# Changing an antibody Fv against the bacterial ribosome assembly RNA-binding protein YhbY

Target sequence: MAELTGAQRKYLRGMAHYLKPVVQVGKNGLTDAVVESIDEALDIHELIKVRISDPGGQKRELSHEIADRTGSAWVGMVGFVLTLYRQQADPEKRTIELPG

Starting Fv, numbered sequentially along each chain: VH: EVKLEESGGGLVQPGGSMKLSCATSGFTSSINFMDWVRQSPEKGLEWVAEIRMKGDDPATYYAESVKGRFTISRDDSKRRVYLQMNTLRAEDTGIYYCTGITLAIDGFAYWGQGTLVTVSA VL: DVVMTQTPLSLPVSLGNQASISCRSSQSFLGKILPNFLHWYLQKPGQSPKLLIYKLSNRYSGVPDRFSGSGSGTDFTLKISRVEAEDLGVYFCSQNLGEKTTFGSGTKLEIK

Co-folded model of the target and the binder:
């Protein structure tokens, strides 16, 4: 995944403000089923929020593991809500035009 | 192949309570959210509540008009989604639909046939 | 809350003619992402609403190609190129961006 510019990251955070989380990482952690759900959501929407339930106090580390395992860009995190971006490889399926 | 079937509607006095049930069948693994939507002649279609179907700890969302009075819940072992309605008012009268959203569509792809709730003295 | 305003509320049409239904959102700042969450439903007499068009312009399964959706910013349109008797009923637009879903008030398509 190409690194996002500061302007692109700010743009994505602004768009994400209005979105609700579509996947939750619950008490069972980052299972293969949860990773698959995140992967599918990224393929469809490109920009998503993921809610992290973190009984172990490791939410930040988990948030980066999620980005790594899904090949997505870590856009930001507010409280327990992680924002991820992954551009759709097929240009005709893309839903987001990044600035610049 | 997904089928949604509501039950539990009927006549109830203002201030009363009622619990609606939505039975789900077919291939439901693609459903990301389930919702209750109601319809009346005065207000048309009005979204009521939503529950996230993915994950251990489902988020719930409510229309402002029902917040604090209604509770959406689910029981996966029974393949049901519920709407507990408390402190009912005349304006809650309408046909209540159970609906389902997939990520691919984001709209209400699946609708039940509806159940009538009448709140009248 | 995002208010969805539909016009007209009643649309008499002769069979075979074109029909056009408008839906406008109250919040313009959502303009680049709102189309991804804009949908149209048809409710035929005595039936539940059914999905017609999703994500602005995509026809749901089984929907004939005489139905098309378009728009940008805050202004959205559903067109029916040649109205047939089976198209009669009430059309609703909706948006479900974020936590809350809102519907337009509906447009009744009826025979002139």

All structures and binding outcomes here were predicted by computation, and none was measured.

## Design 1: H:asparagine 32 to leucine and H:alanine 104 to arginine

Together, these changes strengthened the modelled interaction. In the heavy chain (H:, with L: for the light chain and no prefix for the target), H:Asn32 of CDR-H1 had only grazed Val22, and H:Ala104 of CDR-H3 had only grazed Ile44. Leucine packed against the valine, and arginine against the isoleucine. Better coverage of these hydrophobic side chains may have outweighed the loss of hydrogen bonds to Gln24 and Asn28, though neither change was tested alone. This design became the template, the best so far and the basis for further changes.

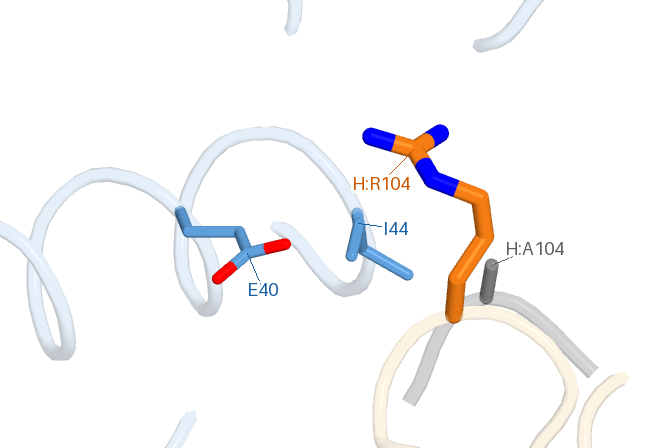
H:alanine 104 to arginine near Glu40 and Ile44, with the old side chain gray, the new one orange and target residues blue. Only one of the repeated predictions is pictured each time, with dashes for its possible hydrogen bonds; the description keeps to bonds found in a majority of the models.

## Design 2: H:glycine 55 to serine and L:glycine 98 to asparagine

The predicted effect was strongly negative, and the template was kept. H:Ser55 in CDR-H2 gained a hydrogen bond to Gln24. In CDR-L3, however, the backbone of L:Gly98 had hydrogen-bonded to the Tyr18 backbone and to Lys20, and asparagine lost those bonds. A side chain here may prevent the loops from approaching closely.

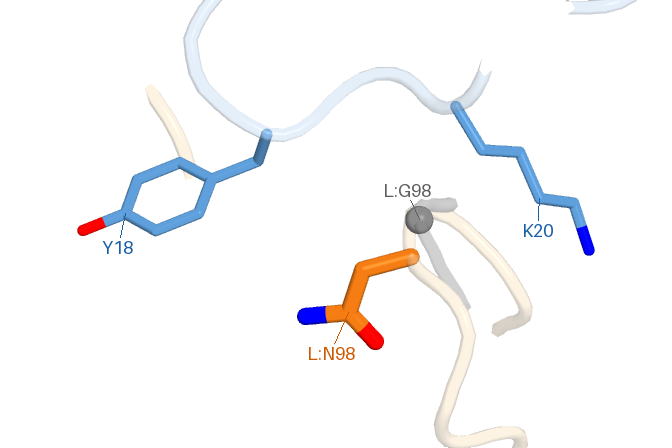
L:glycine 98 to asparagine, with Tyr18 and Lys20.

## Design 3: L:isoleucine 33 to methionine and L:lysine 55 to tyrosine

This pair was computed to be unfavorable and was dropped. Methionine in CDR-L1 packed against Met15 and Leu19, just as isoleucine had. In CDR-L2, lysine had brushed Ile44 and His45, and tyrosine brushed only His45. Such small differences did not explain the result.

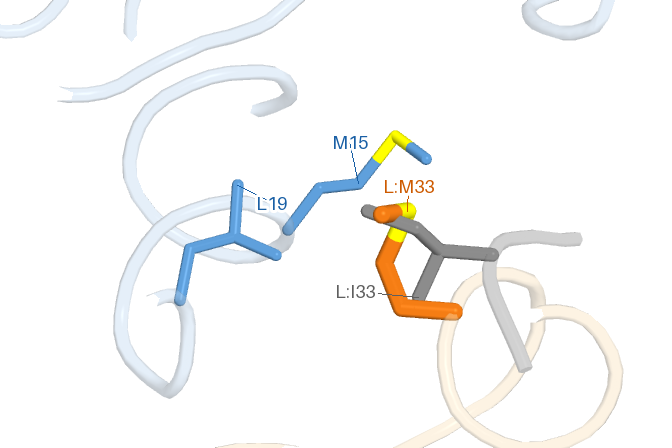
L:isoleucine 33 to methionine, with Met15 and Leu19.

## Design 4: H:leucine 103 to aspartate

This change was predicted to be severely damaging, and the complex could no longer be modelled reliably. In the template, H:Leu103 of CDR-H3 nestled between Val22 and the helix residues Glu40, Ala41, Ile44 and His45, with its backbone hydrogen-bonded to His45. Aspartate would probably bury a charge among nonpolar groups and close to an acidic side chain. Leucine stayed.

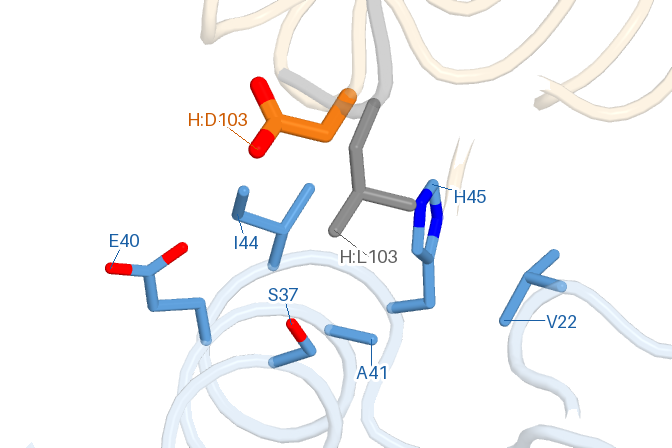
H:leucine 103 to aspartate, with Val22, Glu40, Ala41, Ile44 and His45.

## Design 5: H:aspartate 57 to leucine, H:arginine 104 to serine and L:leucine 30 to serine

The modelled interaction got weaker, so none of these changes was retained. H:Leu57, like the aspartate, hardly reached Gln24, and H:Ser104 gave up the packing on Ile44. In CDR-L1, L:Ser30 traded contact with Tyr18 for Met15 and a hydrogen bond to the Gly14 backbone. Either loss of packing could have contributed.

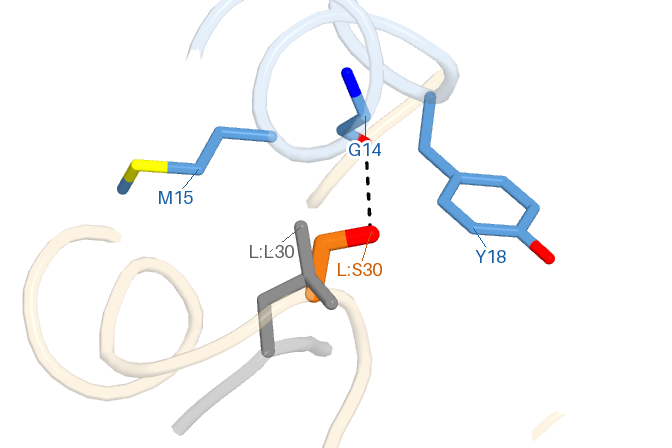
L:leucine 30 to serine, with Gly14, Met15 and Tyr18.

## Design 6: L:glycine 98 to glutamine

On its own, this change was computed to be highly unfavorable and left no dependable binding pose. Glycine, which was kept, had held its backbone against Tyr18 and Lys20. The result supported the inference that this spot has little room for a side chain, even one able to form hydrogen bonds.

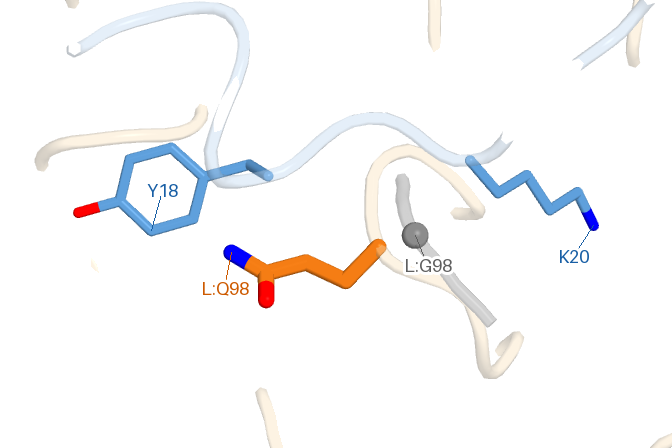
L:glycine 98 to glutamine, overlaid on the template's pose, with Tyr18 and Lys20.

## Design 7: H:phenylalanine 33 to proline, L:lysine 32 to tyrosine and L:leucine 97 to alanine

The combination had a large negative predicted effect and was discarded. Its placement on the target was too uncertain to assign contacts. Previously, H:Phe33 had packed on Lys20 and L:Leu97 on Tyr18, while L:Lys32 had skimmed the region around Tyr11 and Met15. Removing nonpolar bulk may have hurt, and proline may have distorted CDR-H1, but the causes could not be separated.

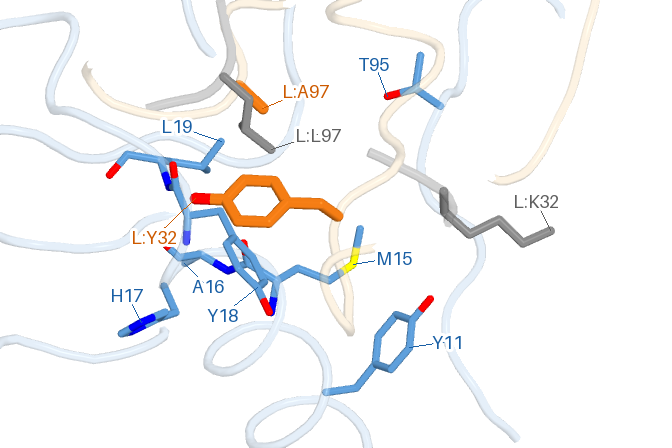
L:lysine 32 to tyrosine and L:leucine 97 to alanine, overlaid on the template's pose, with Tyr11, Met15, Tyr18 and Leu19.

## Design 8: H:arginine 104 to tyrosine

Tyrosine weakened the modelled interaction. It still packed on Ile44, so covering that residue was evidently not the whole story, and H:Arg52 lost its hydrogen bond to the Val22 backbone. Arginine remained, its flexible, positive side chain perhaps better suited to a helix that also carries Glu40.

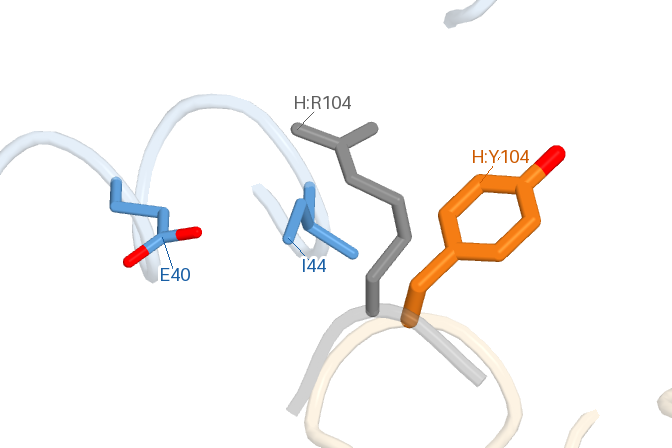
H:arginine 104 to tyrosine, with Glu40 and Ile44.

## Design 9: H:leucine 32 to methionine, L:leucine 97 to isoleucine and L:glycine 98 to leucine

These changes were predicted to be very damaging, and the template stood. H:Met32 mostly lost contact with Val22. L:Ile97 and L:Leu98 both packed on Tyr18, but the backbone hydrogen bonds of L:Gly98 disappeared. Added hydrophobic contact apparently could not offset these losses.

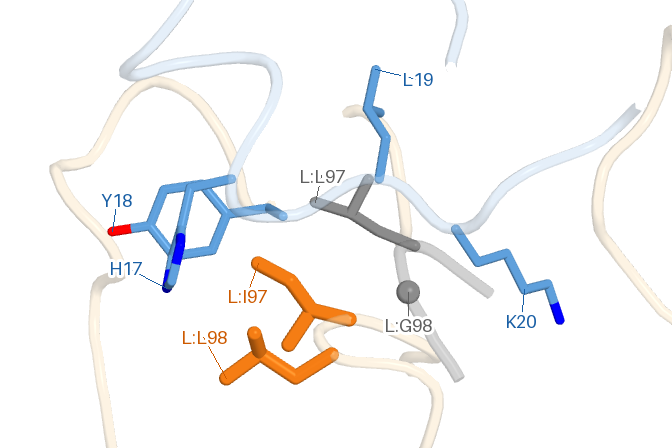
L:glycine 98 to leucine and L:leucine 97 to isoleucine, with Tyr18, Leu19 and Lys20.

## Design 10: H:phenylalanine 33 to histidine, H:arginine 52 to lysine and L:leucine 30 to isoleucine

The modelled interaction became much weaker, and the changes were set aside. H:His33 lost the packing on Lys20, and L:Ile30 that on Tyr18. In CDR-H2, H:Arg52 had hydrogen-bonded to the backbone of Pro21 and Val22 and rested against Val23. Lysine kept only the Pro21 bond and brought its positive charge near Lys20, a likely source of repulsion.

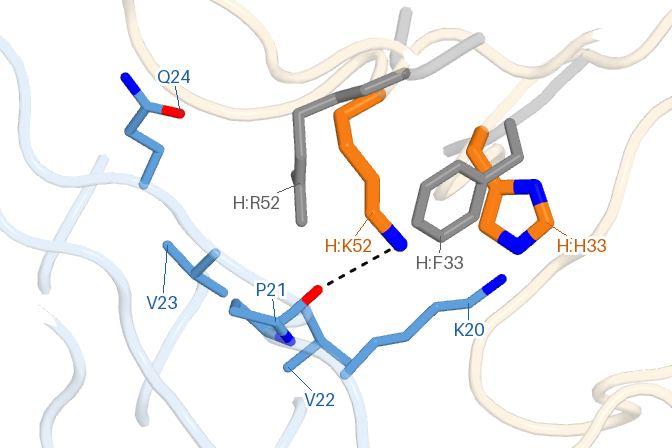
H:arginine 52 to lysine and H:phenylalanine 33 to histidine, with Lys20, Pro21, Val22 and Val23.

## Design 11: L:leucine 30 to threonine and L:phenylalanine 37 to tryptophan

This CDR-L1 pair was computed to be strongly unfavorable, with no trustworthy pose, and was not adopted. L:Leu30 had lain against Tyr18 and L:Phe37 against Leu19. Threonine might have been too short for the first role, or tryptophan too bulky for the second.

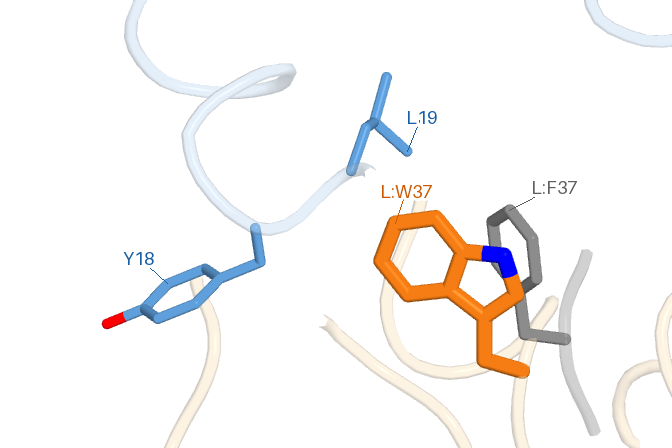
L:phenylalanine 37 to tryptophan, with Tyr18 and Leu19.

## Design 12: L:leucine 30 to tyrosine and L:glycine 98 to asparagine

The predicted effect was negative, leaving the template unchanged. L:Tyr30 preserved the packing on Tyr18 and extended it to Gly14, but L:Asn98 again lacked glycine's backbone hydrogen bonds. The setback was smaller than in design 2, although the different accompanying changes left the reason open.

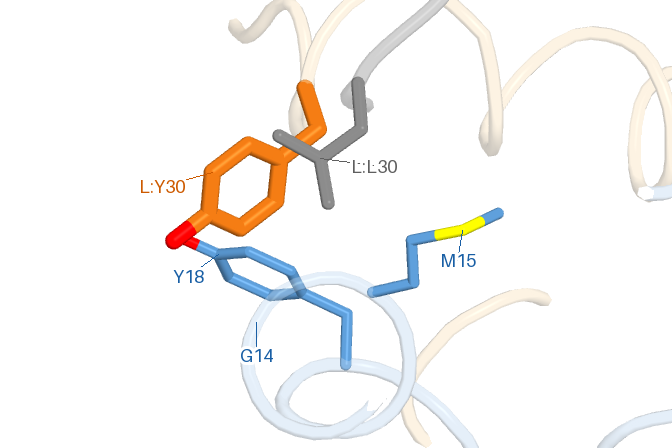
L:leucine 30 to tyrosine, with Gly14, Met15 and Tyr18.

## Design 13: H:arginine 52 to methionine

This change was predicted to be advantageous and gave the new template. Methionine gave up arginine's hydrogen bonds and instead packed along Pro21, Val22, Val23 and Gln24. Nearby, H:Lys54 gained contact with Val23 and a backbone-to-backbone hydrogen bond with Gln24, while H:Asp56 bonded to the Asn28 backbone. An uncharged, flexible side chain probably suited this largely nonpolar stretch near Lys20 better than arginine or lysine, letting CDR-H2 settle against the target's strand.

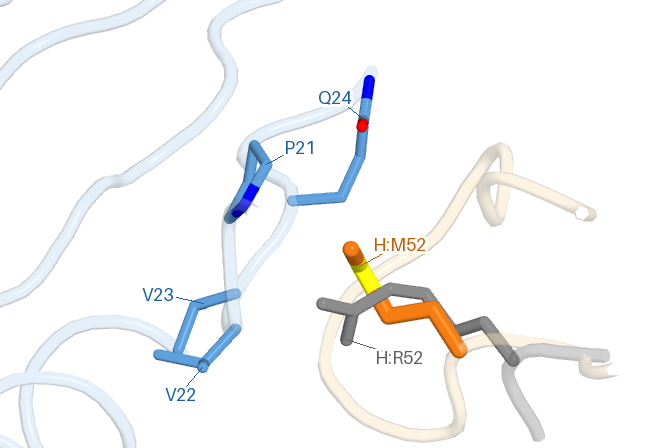
H:arginine 52 to methionine, with Pro21, Val22, Val23 and Gln24.

## Design 14: L:lysine 55 to leucine

Leucine was computed to be unfavorable, so lysine stayed. Lysine had only grazed His45, and leucine only grazed Ile44 and His45. The larger differences lay elsewhere: H:Arg104 gained a salt bridge to Glu40, but CDR-H2 lost its packing on Val23 and its backbone pairing with Gln24. The cost may therefore have been indirect.

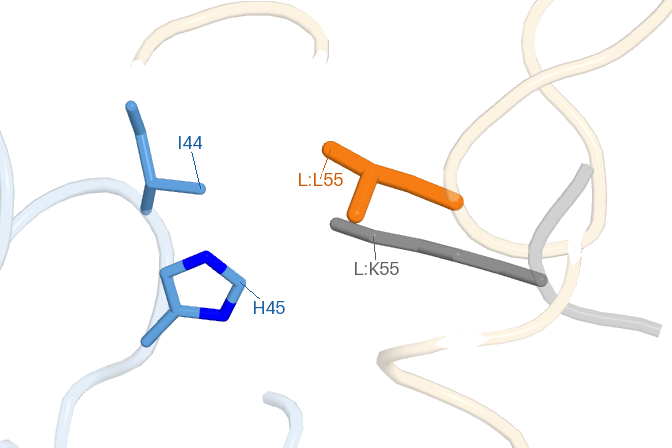
L:lysine 55 to leucine, with Ile44 and His45.

## Design 15: H:lysine 54 to asparagine

The change was predicted to be tolerated, with no clear gain, and was not carried forward. Asparagine lost lysine's packing on Val23 and Ser37 and the backbone bond to Gln24, and H:Asp56 lost its bonds to Asn28. New CDR-H3 packing, by H:Leu103 on Val22 and H:Asp106 on His45, may have compensated.

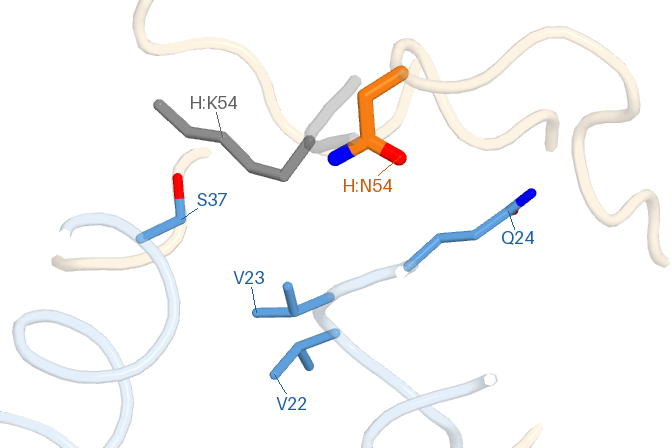
H:lysine 54 to asparagine, with Val22, Val23, Gln24 and Ser37.

## Design 16: L:leucine 30 to phenylalanine

The predicted effect was about neutral, and leucine was kept. The ring maintained contact with Tyr18 and also reached Tyr11, Gly14 and Met15. Meanwhile, H:Asp57 lost a salt bridge to Lys27 and H:Asp56 its bond to the Asn28 backbone, possibly cancelling the benefit of wider packing.

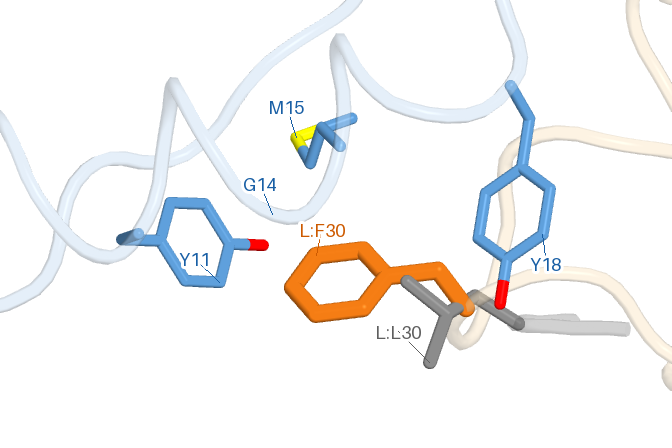
L:leucine 30 to phenylalanine, with Tyr11, Gly14, Met15 and Tyr18.

## Design 17: H:serine 30 to aspartate, H:aspartate 57 to glutamine and L:leucine 56 to isoleucine

The modelled interaction got stronger, and this design became the template. H:Gln57 in CDR-H2 gave up the salt bridge to Lys27 but kept a hydrogen bond to its backbone and packed against Gly26 and Lys27. Elsewhere, L:Leu34 gained contact with Met15. Neither H:Asp30 nor L:Ile56 touched the target consistently, before or after the change. Glutamine's longer reach was a plausible contributor, but it was not tested alone.

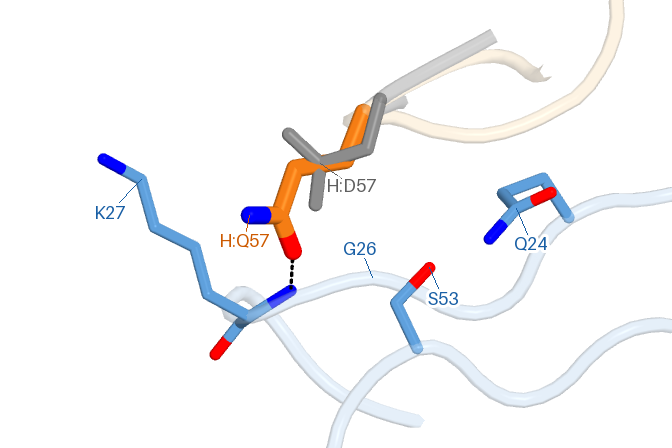
H:aspartate 57 to glutamine, with Gln24, Gly26 and Lys27.

## What the predictions favor against YhbY

Design 17 was the best overall, combining the changes from designs 1, 13 and 17. It had a confidently modelled interface and a far stronger predicted interaction than the starting Fv.

Final Fv: VH: EVKLEESGGGLVQPGGSMKLSCATSGFTSDILFMDWVRQSPEKGLEWVAEIMMKGDQPATYYAESVKGRFTISRDDSKRRVYLQMNTLRAEDTGIYYCTGITLRIDGFAYWGQGTLVTVSA VL: DVVMTQTPLSLPVSLGNQASISCRSSQSFLGKILPNFLHWYLQKPGQSPKLLIYKISNRYSGVPDRFSGSGSGTDFTLKISRVEAEDLGVYFCSQNLGEKTTFGSGTKLEIK

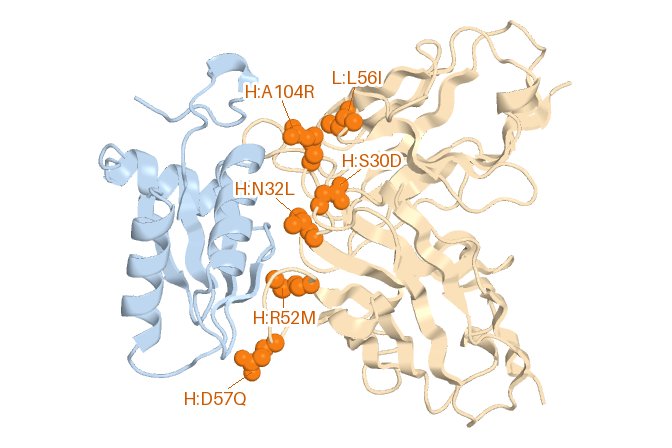
The final complex, with the target pale blue, the binder pale orange and side chains that differ from the start as orange spheres.

At the target's Tyr18–Lys20 loop, the predictions favored glycine at L:98, whose backbone supplied hydrogen bonds. Every design that replaced it fared worse. Around it, the best design kept L:Leu97 on Tyr18, L:Phe37 on Leu19 and H:Phe33 on Lys20, which also formed a salt bridge with H:Glu50.

From Pro21 to Gln24, the predictions favored nonpolar side chains, with methionine at H:52 and, less certainly, leucine at H:32. The following Gly26–Asn28 loop accommodated the polar H:Asp56 and H:Gln57. On the helix bearing Glu40 to His45, leucine suited H:103. Arginine was preferred to tyrosine at H:104, although it was not among the final model's main contacts.

The predictions argued against a side chain at L:98, a negative charge at H:103, a positive charge at H:52, and exchanging L:Lys55 for a hydrophobic residue.